# Fitting a minibinder to a C-type lectin domain

How does a small helical protein grip a surface where aromatic rings lie among charged groups and polar loops? Burying nonpolar surface can help, but a polar group stripped of water needs a new partner. That is the problem posed by this site on a C-type lectin domain-containing protein from Caenorhabditis elegans.

Target sequence, possibly one domain of the protein: MLLLLAVSLLGTVTCQTCETGWSVQGLRASGFWCVKVFLGTYTQPQAQAQCEAVGATLSGIQSANDAQVFQSLGLAALGGQSGSFWIGARRRAACQTQRITADCTAQNSFEWTDDTVTGTDGFVWNDKQPDNSDLNSGCAVLLASGPPVQWGNGMWAGAKLDDHVCDFVDKTPANPRRIRGYICGKRSN

Starting minibinder, 64 residues: MSPRDRFILDYRAAVKRAEEAGASDALIEEAKLQLHLFGEFDDDAYLPELDRLKKELEDVVAAA

This is the structural model for those sequences.
Amino acid sequence: MLLLLAVSLLGTVTCQTCETGWSVQGLRASGFWCVKVFLGTYTQPQAQAQCEAVGATLSGIQSANDAQVFQSLGLAALGGQSGSFWIGARRRAACQTQRITADCTAQNSFEWTDDTVTGTDGFVWNDKQPDNSDLNSGCAVLLASGPPVQWGNGMWAGAKLDDHVCDFVDKTPANPRRIRGYICGKRSN
Amino acid sequence: MSPRDRFILDYRAAVKRAEEAGASDALIEEAKLQLHLFGEFDDDAYLPELDRLKKELEDVVAAA
Repeated sequence: MLLLLAVSLLGTVTCQTCETGWSVQGLRASGFWCVKVFLGTYTQPQAQAQCEAVGATLSGIQSANDAQVFQSLGLAALGGQSGSFWIGARRRAACQTQRITADCTAQNSFEWTDDTVTGTDGFVWNDKQPDNSDLNSGCAVLLASGPPVQWGNGMWAGAKLDDHVCDFVDKTPANPRRIRGYICGKRSN
Repeated sequence: MSPRDRFILDYRAAVKRAEEAGASDALIEEAKLQLHLFGEFDDDAYLPELDRLKKELEDVVAAA
């Protein structure tokens, strides 16, 4: 009786903080936000479903500091190699086929799908982003990279965002920005 | 709308129609990848390959 109660209380306390393998990202209005990087080659909706399967959602980003933490977790998961990760952001319906315009700016083109993020400070875009290069970049990724990487006609800094086609399984060879995983977040209890 | 943007929209429509018509996953993935690279490199050297793929996608629809 007493030993079973002690085990139950320890299990309850563990569920009220970030569980093993999850990192405290910060304090949200609802309590601690716990995040984990996962590897896998998925579309953004598939990555969202993977997060939901573990009681989480694709994580939003509250601040530039949060983006730096996500980069560090991503680099650790990739053994120091560079790569990109799906995050919990979607382009607003009014901006779906718009490039950067007066009505669709870098700070207002996207919304967080993570219901705990407030404001737009977490929208730390790479240079010229979110440009909607294929007029269908409805999702966003975060680059994990120590040094900036060259790809296409640009240099890409880590801990910054790019817009991306949501329904895309990234098998691009030799791309230092290849989508290699996703970032889930959930409330602590 | 620029001629480049018109091409992108027409290409995306061709991919969608071919996917709905039962095009193979390999063709759809290649078509999406090449458009993505065209956007990332902003390099008209990709246009011949995109045009070839667009015709292949249209052939799937015509055969359906």

All structures and binding effects here are computed, and none comes from experiment. Each trial makes one or more swaps in the parent, the best design so far, and is compared with it.

## Trial 1: L9M/F41Y

Q: What follows when binder Leu9 in helix 1 becomes methionine and Phe41 in helix 2 becomes tyrosine?

A: The pair is predicted to be neutral, so the parent stays. Met9 rests on target Leu135 as leucine did, and Tyr41 keeps the ring against target Trp151 and Gly152. Both swaps conserve the packing.

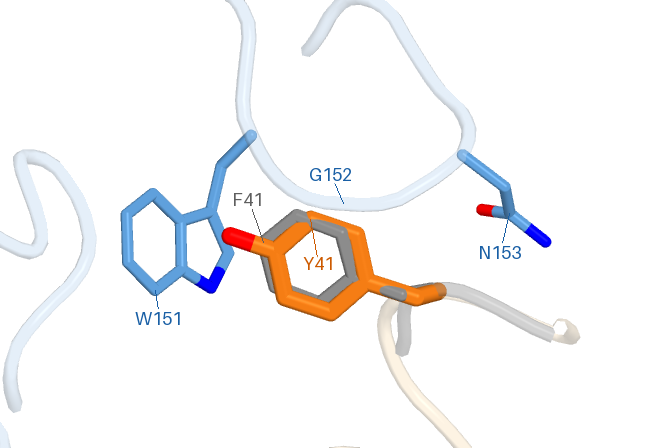
F41Y beside target Trp151, Gly152 and Asn153, with the old side chain gray, the new one orange and target residues blue. In every panel, a dashed line is a polar contact in that particular model; the text counts only contacts that most of the models share.

## Trial 2: E29A

Q: How does the binder fare with alanine replacing Glu29 in helix 2?

A: Predicted binding is about the same, and the swap is not kept. Glu29 forms a salt bridge with target Lys171, whereas alanine makes no lasting contact. Perhaps the bridge only just repays the cost of displacing water.

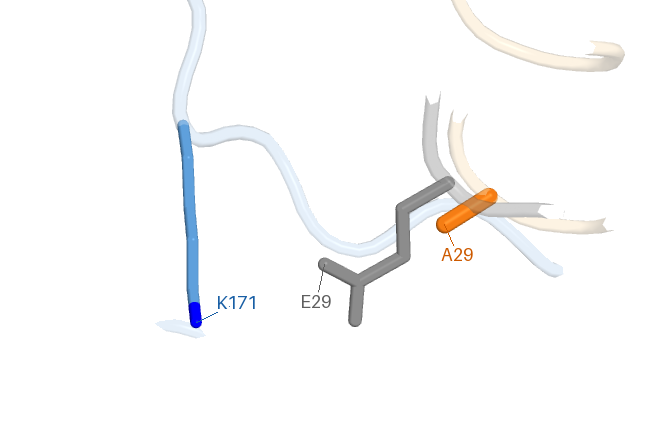
E29A near target Lys171.

## Trial 3: R4I/F41L

Q: What if binder Arg4 in helix 1 becomes isoleucine and Phe41 becomes leucine?

A: This variant is expected to be a weaker binder and is dropped. Ile4 removes a like charge near target Arg99 but finds no steady partner. Leu41 keeps target Trp151 and loses Gly152, while binder Glu40 loses its backbone hydrogen bond to target Asn153. Losing the flat ring may be the cost, though neither swap is isolated.

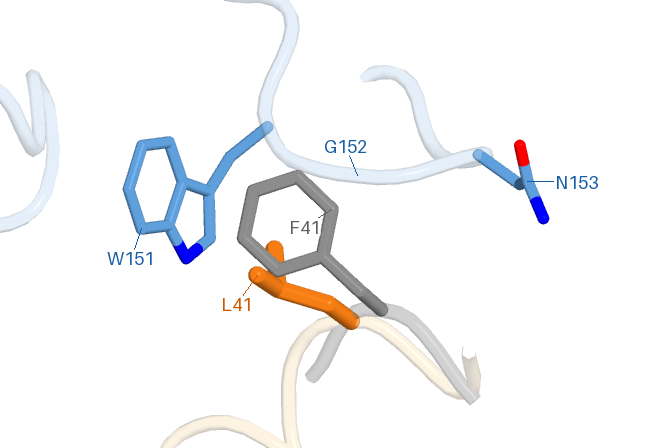
F41L with target Trp151, Gly152 and Asn153.

## Trial 4: F41D

Q: What does aspartate do in place of binder Phe41?

A: It is predicted to impair binding, so phenylalanine stays. The ring lay against target Trp151 and Gly152; without it, the binder cannot be placed reliably. A short, charged side chain is probably a poor cover for that surface.

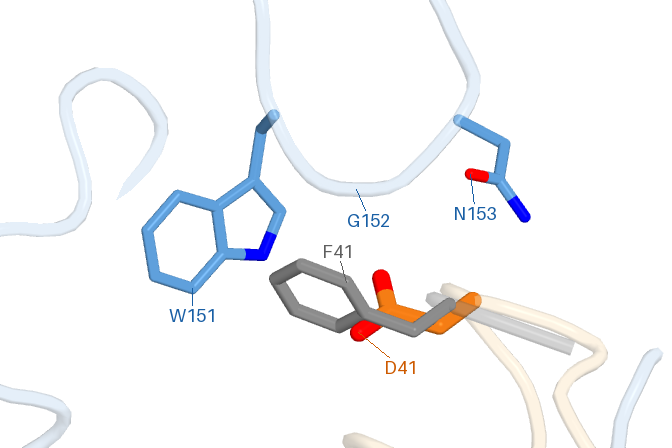
F41D with target Trp151, Gly152 and Asn153.

## Trial 5: D42E

Q: Does lengthening Asp42, in the binder loop after helix 2, matter?

A: The swap is expected to leave affinity about unchanged and is not adopted. Both acids only graze target Asn153, so the extra methylene apparently reaches nothing useful.

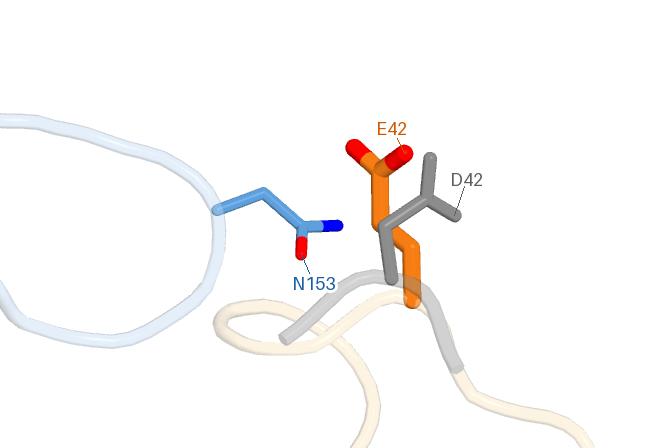
D42E near target Asn153.

## Trial 6: L37I/E40H

Q: What happens in helix 2 when Leu37 becomes isoleucine and Glu40 becomes histidine?

A: The binder is less likely to bind, by the model, and the parent stands. Ile37 loses leucine's faint contact with target Trp151 and Thr172. Glu40 hydrogen-bonds to target Trp151 and forms a salt bridge with Arg177, despite lying near the like-charged Asp162. His40 instead packs against target Trp151 and Trp156 and hydrogen-bonds to Arg177, keeping the backbone bond to Asn153. The lost charge pairing may outweigh the new packing, but either swap could contribute.

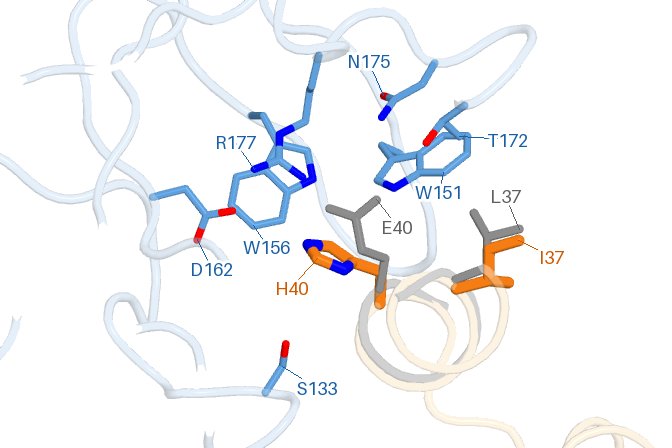
L37I/E40H among target Ser133, Trp151, Trp156, Asp162, Thr172, Asn175 and Arg177.

## Trial 7: D42N

Q: And if binder Asp42 trades its acid for an amide?

A: The change is predicted to be neutral, and Asp42 remains. Asparagine brushes target Asn153 just as aspartate does. Together with D42E, this suggests that neither charge nor exact length matters much here.

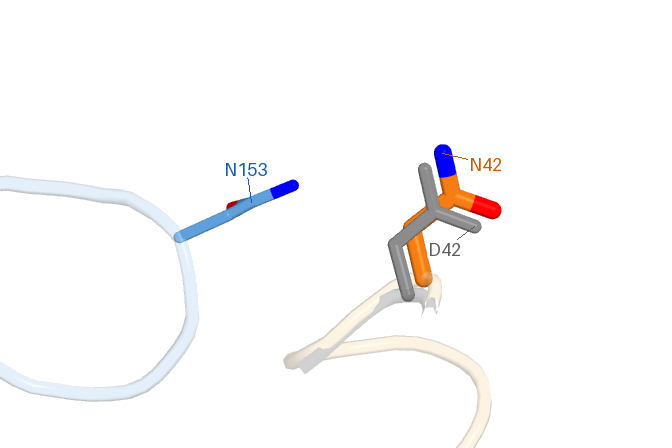
D42N near target Asn153.

## Trial 8: I8T/F41A

Q: What comes of threonine for Ile8 in helix 1, together with alanine for Phe41?

A: The pair is expected to reduce affinity and is discarded. Ile8 leaned on target Asp134, and Phe41 on Trp151 and Gly152, but the variant has no dependable modelled position. Both swaps remove nonpolar bulk, and their effects cannot be separated.

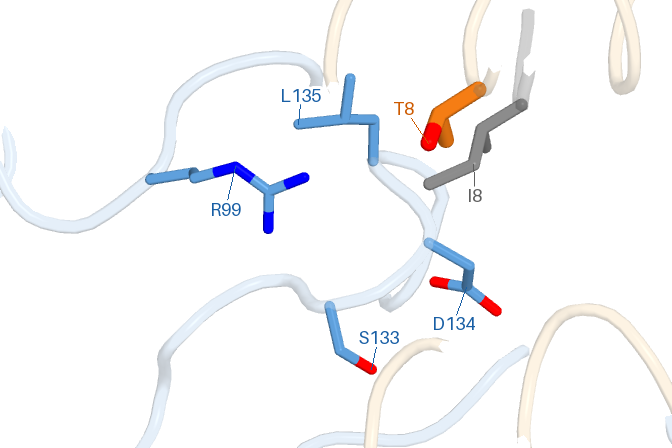
I8T with target Arg99, Ser133, Asp134 and Leu135.

## Trial 9: H36Y/G39T

Q: How does helix 2 respond when His36 becomes tyrosine and Gly39 becomes threonine?

A: Together they are predicted to improve binding, and this variant becomes the parent. Tyr36 keeps histidine's packing on target His164 and Phe168 and adds hydrogen bonds to Trp151 and Asn175. Thr39 settles against target Ser133 and Asp134, where glycine hardly reached Ser133. Binder Leu37 now packs against target Trp151, while binder Glu40 gives up its hydrogen bond to that residue. The larger side chains plausibly fill the interface better, though neither can take sole credit.

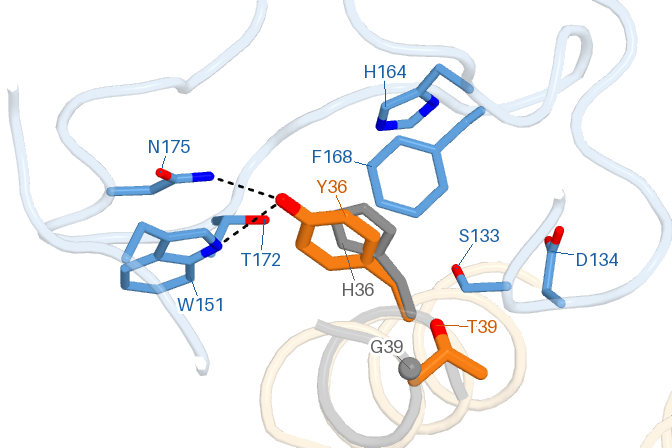
H36Y/G39T among target Ser133, Asp134, Trp151, His164, Phe168, Thr172 and Asn175.

## Trial 10: K32Q/D51H

Q: What results from glutamine for Lys32 in helix 2 and histidine for Asp51 in helix 3?

A: The variant is expected to be a stronger binder, so both swaps carry forward. Gln32 still lies against target Phe168 but loses lysine's salt bridge and hydrogen bond to Asp167. Position 51 has no steady target contact before or after. Elsewhere, binder Phe41 gains a backbone hydrogen bond to target Asn153, and binder Glu19 no longer sits near the like-charged target Asp167. These indirect shifts may help, but the contacts do not reveal which swap matters.

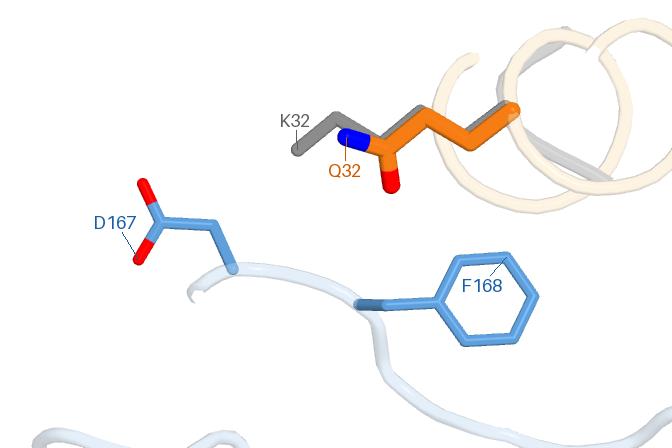
K32Q beside target Asp167 and Phe168.

## Trial 11: F41D

Q: How does aspartate at binder position 41 fare in this parent?

A: It is predicted to be strongly deleterious and is not kept. The backbone hydrogen bond to target Asn153 survives, but packing on Trp151 and Gly152 disappears. Backbone pairing apparently cannot make up for the ring.

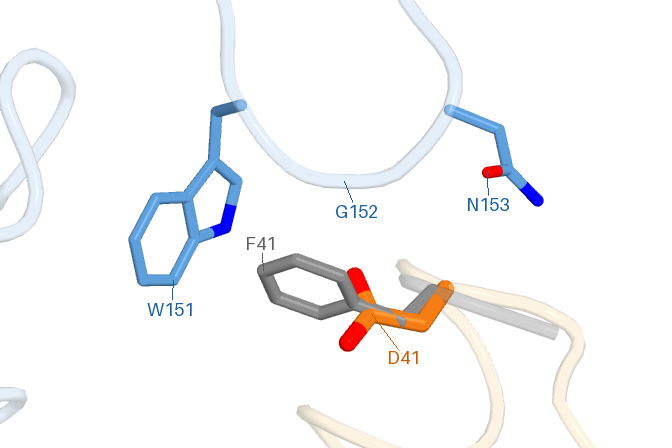
F41D with target Trp151, Gly152 and Asn153.

## Trial 12: E40H

Q: What does histidine at binder position 40 do on its own?

A: It is predicted to impair binding, so Glu40 stays. Glutamate's packing on target Trp151, backbone bond to Asn153 and salt bridge with Arg177 all give way to glancing contacts. Histidine loses the bridge in both trials, which suggests that the negative charge is useful even near target Asp162.

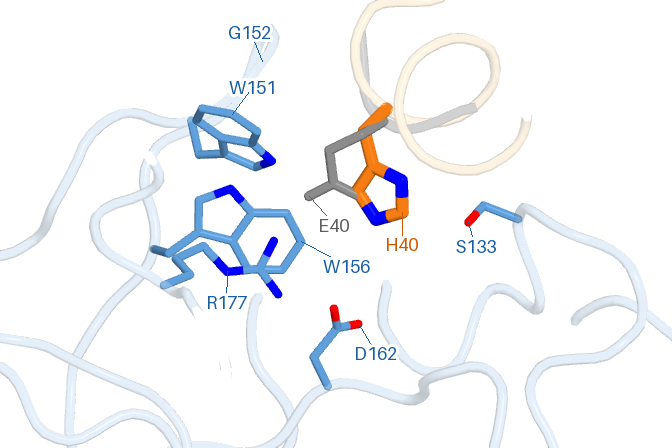
E40H among target Ser133, Trp151, Gly152, Trp156, Asp162 and Arg177.

## Trial 13: R12N

Q: What if Arg12 in helix 1 shortens to asparagine?

A: The swap is expected to enhance affinity and joins the parent. By this stage Arg12 only packs against target Asn136. Asn12 keeps that contact and hydrogen-bonds to the backbone of target Asp134, while binder Ile8 gains contact with target Leu135. The compact amide may let the helix sit more snugly on this loop.

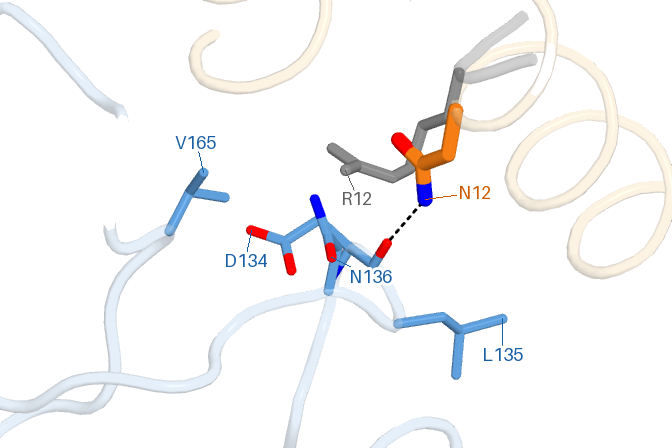
R12N with target Asp134, Leu135, Asn136 and Val165.

## Trial 14: E29K

Q: What does reversing the charge of binder Glu29 do?

A: The binder is far less likely to bind, by the model, and the swap is dropped. Glu29 rested on target Val169 and paired with Lys171; with lysine, no trustworthy binding arrangement emerges. Since alanine was tolerated in an earlier parent, repulsion from Lys171 is a likelier cause than the missing bridge alone.

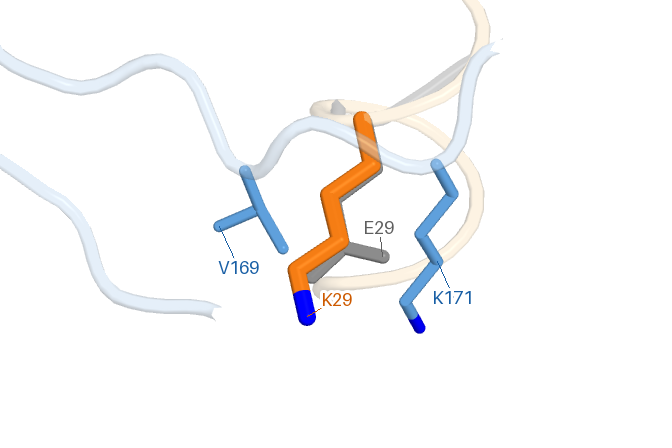
E29K, laid onto the parent's pose, near target Val169 and Lys171.

## Trial 15: I8V/Y36A

Q: What follows from valine for binder Ile8 and alanine for Tyr36?

A: The pair is expected to reduce affinity sharply, so the parent is retained. Ile8 packed against target Asp134 and Leu135. Tyr36 touched target Trp151, His164, Phe168 and Thr172, with hydrogen bonds to Trp151 and Asn175. The variant's placement is too uncertain to read contacts from. Removing the tyrosine is the larger change and the likelier cause, but it is not tested alone.

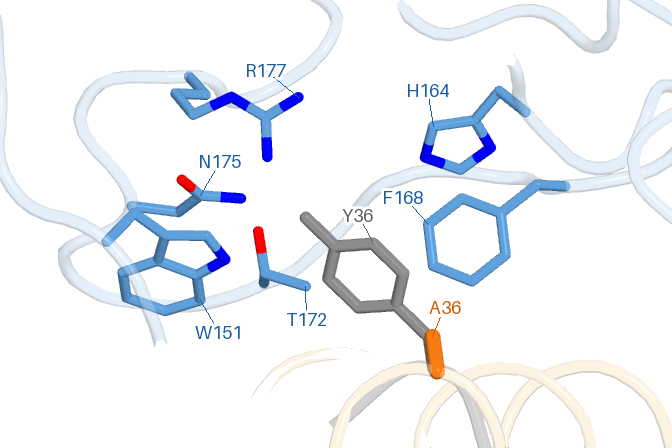
Y36A, laid onto the parent's pose, among target Trp151, His164, Phe168, Thr172, Asn175 and Arg177.

## The resulting design

The best design comes from trial 13 and carries R12N/K32Q/H36Y/G39T/D51H. It is predicted to bind far better than the starting design, with a confidently modelled interface.

Final sequence: MSPRDRFILDYNAAVKRAEEAGASDALIEEAQLQLYLFTEFDDDAYLPELHRLKKELEDVVAAA

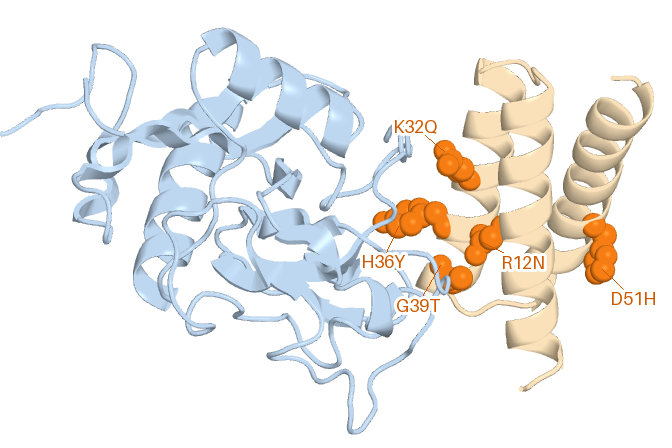
The final complex, with the target pale blue, the binder pale orange and side chains that differ from the start as orange spheres.

## What this target wants

The predictions favor aromatic side chains from helix 2 around target Trp151. Binder position 41 suits phenylalanine, and apparently tyrosine, against Trp151 and Gly152. Tyrosine at 36 combines packing with hydrogen bonds and is favored together with threonine at 39. Between them and the ring at 41, glutamate at 40 pairs with target Arg177.

On helix 1, the predictions favor asparagine at 12 against the target loop from Asp134 to Asn136, supported by nonpolar residues at 8 and 9. Glutamine at 32 and histidine at 51 are favored as a pair, while position 42 tolerates modest polar changes.

The models argue against aspartate at 41, histidine at 40 and lysine at 29, facing target Lys171. Smaller side chains at 8 or 36, and leucine or alanine at 41, also look risky, though each appears only in a paired swap.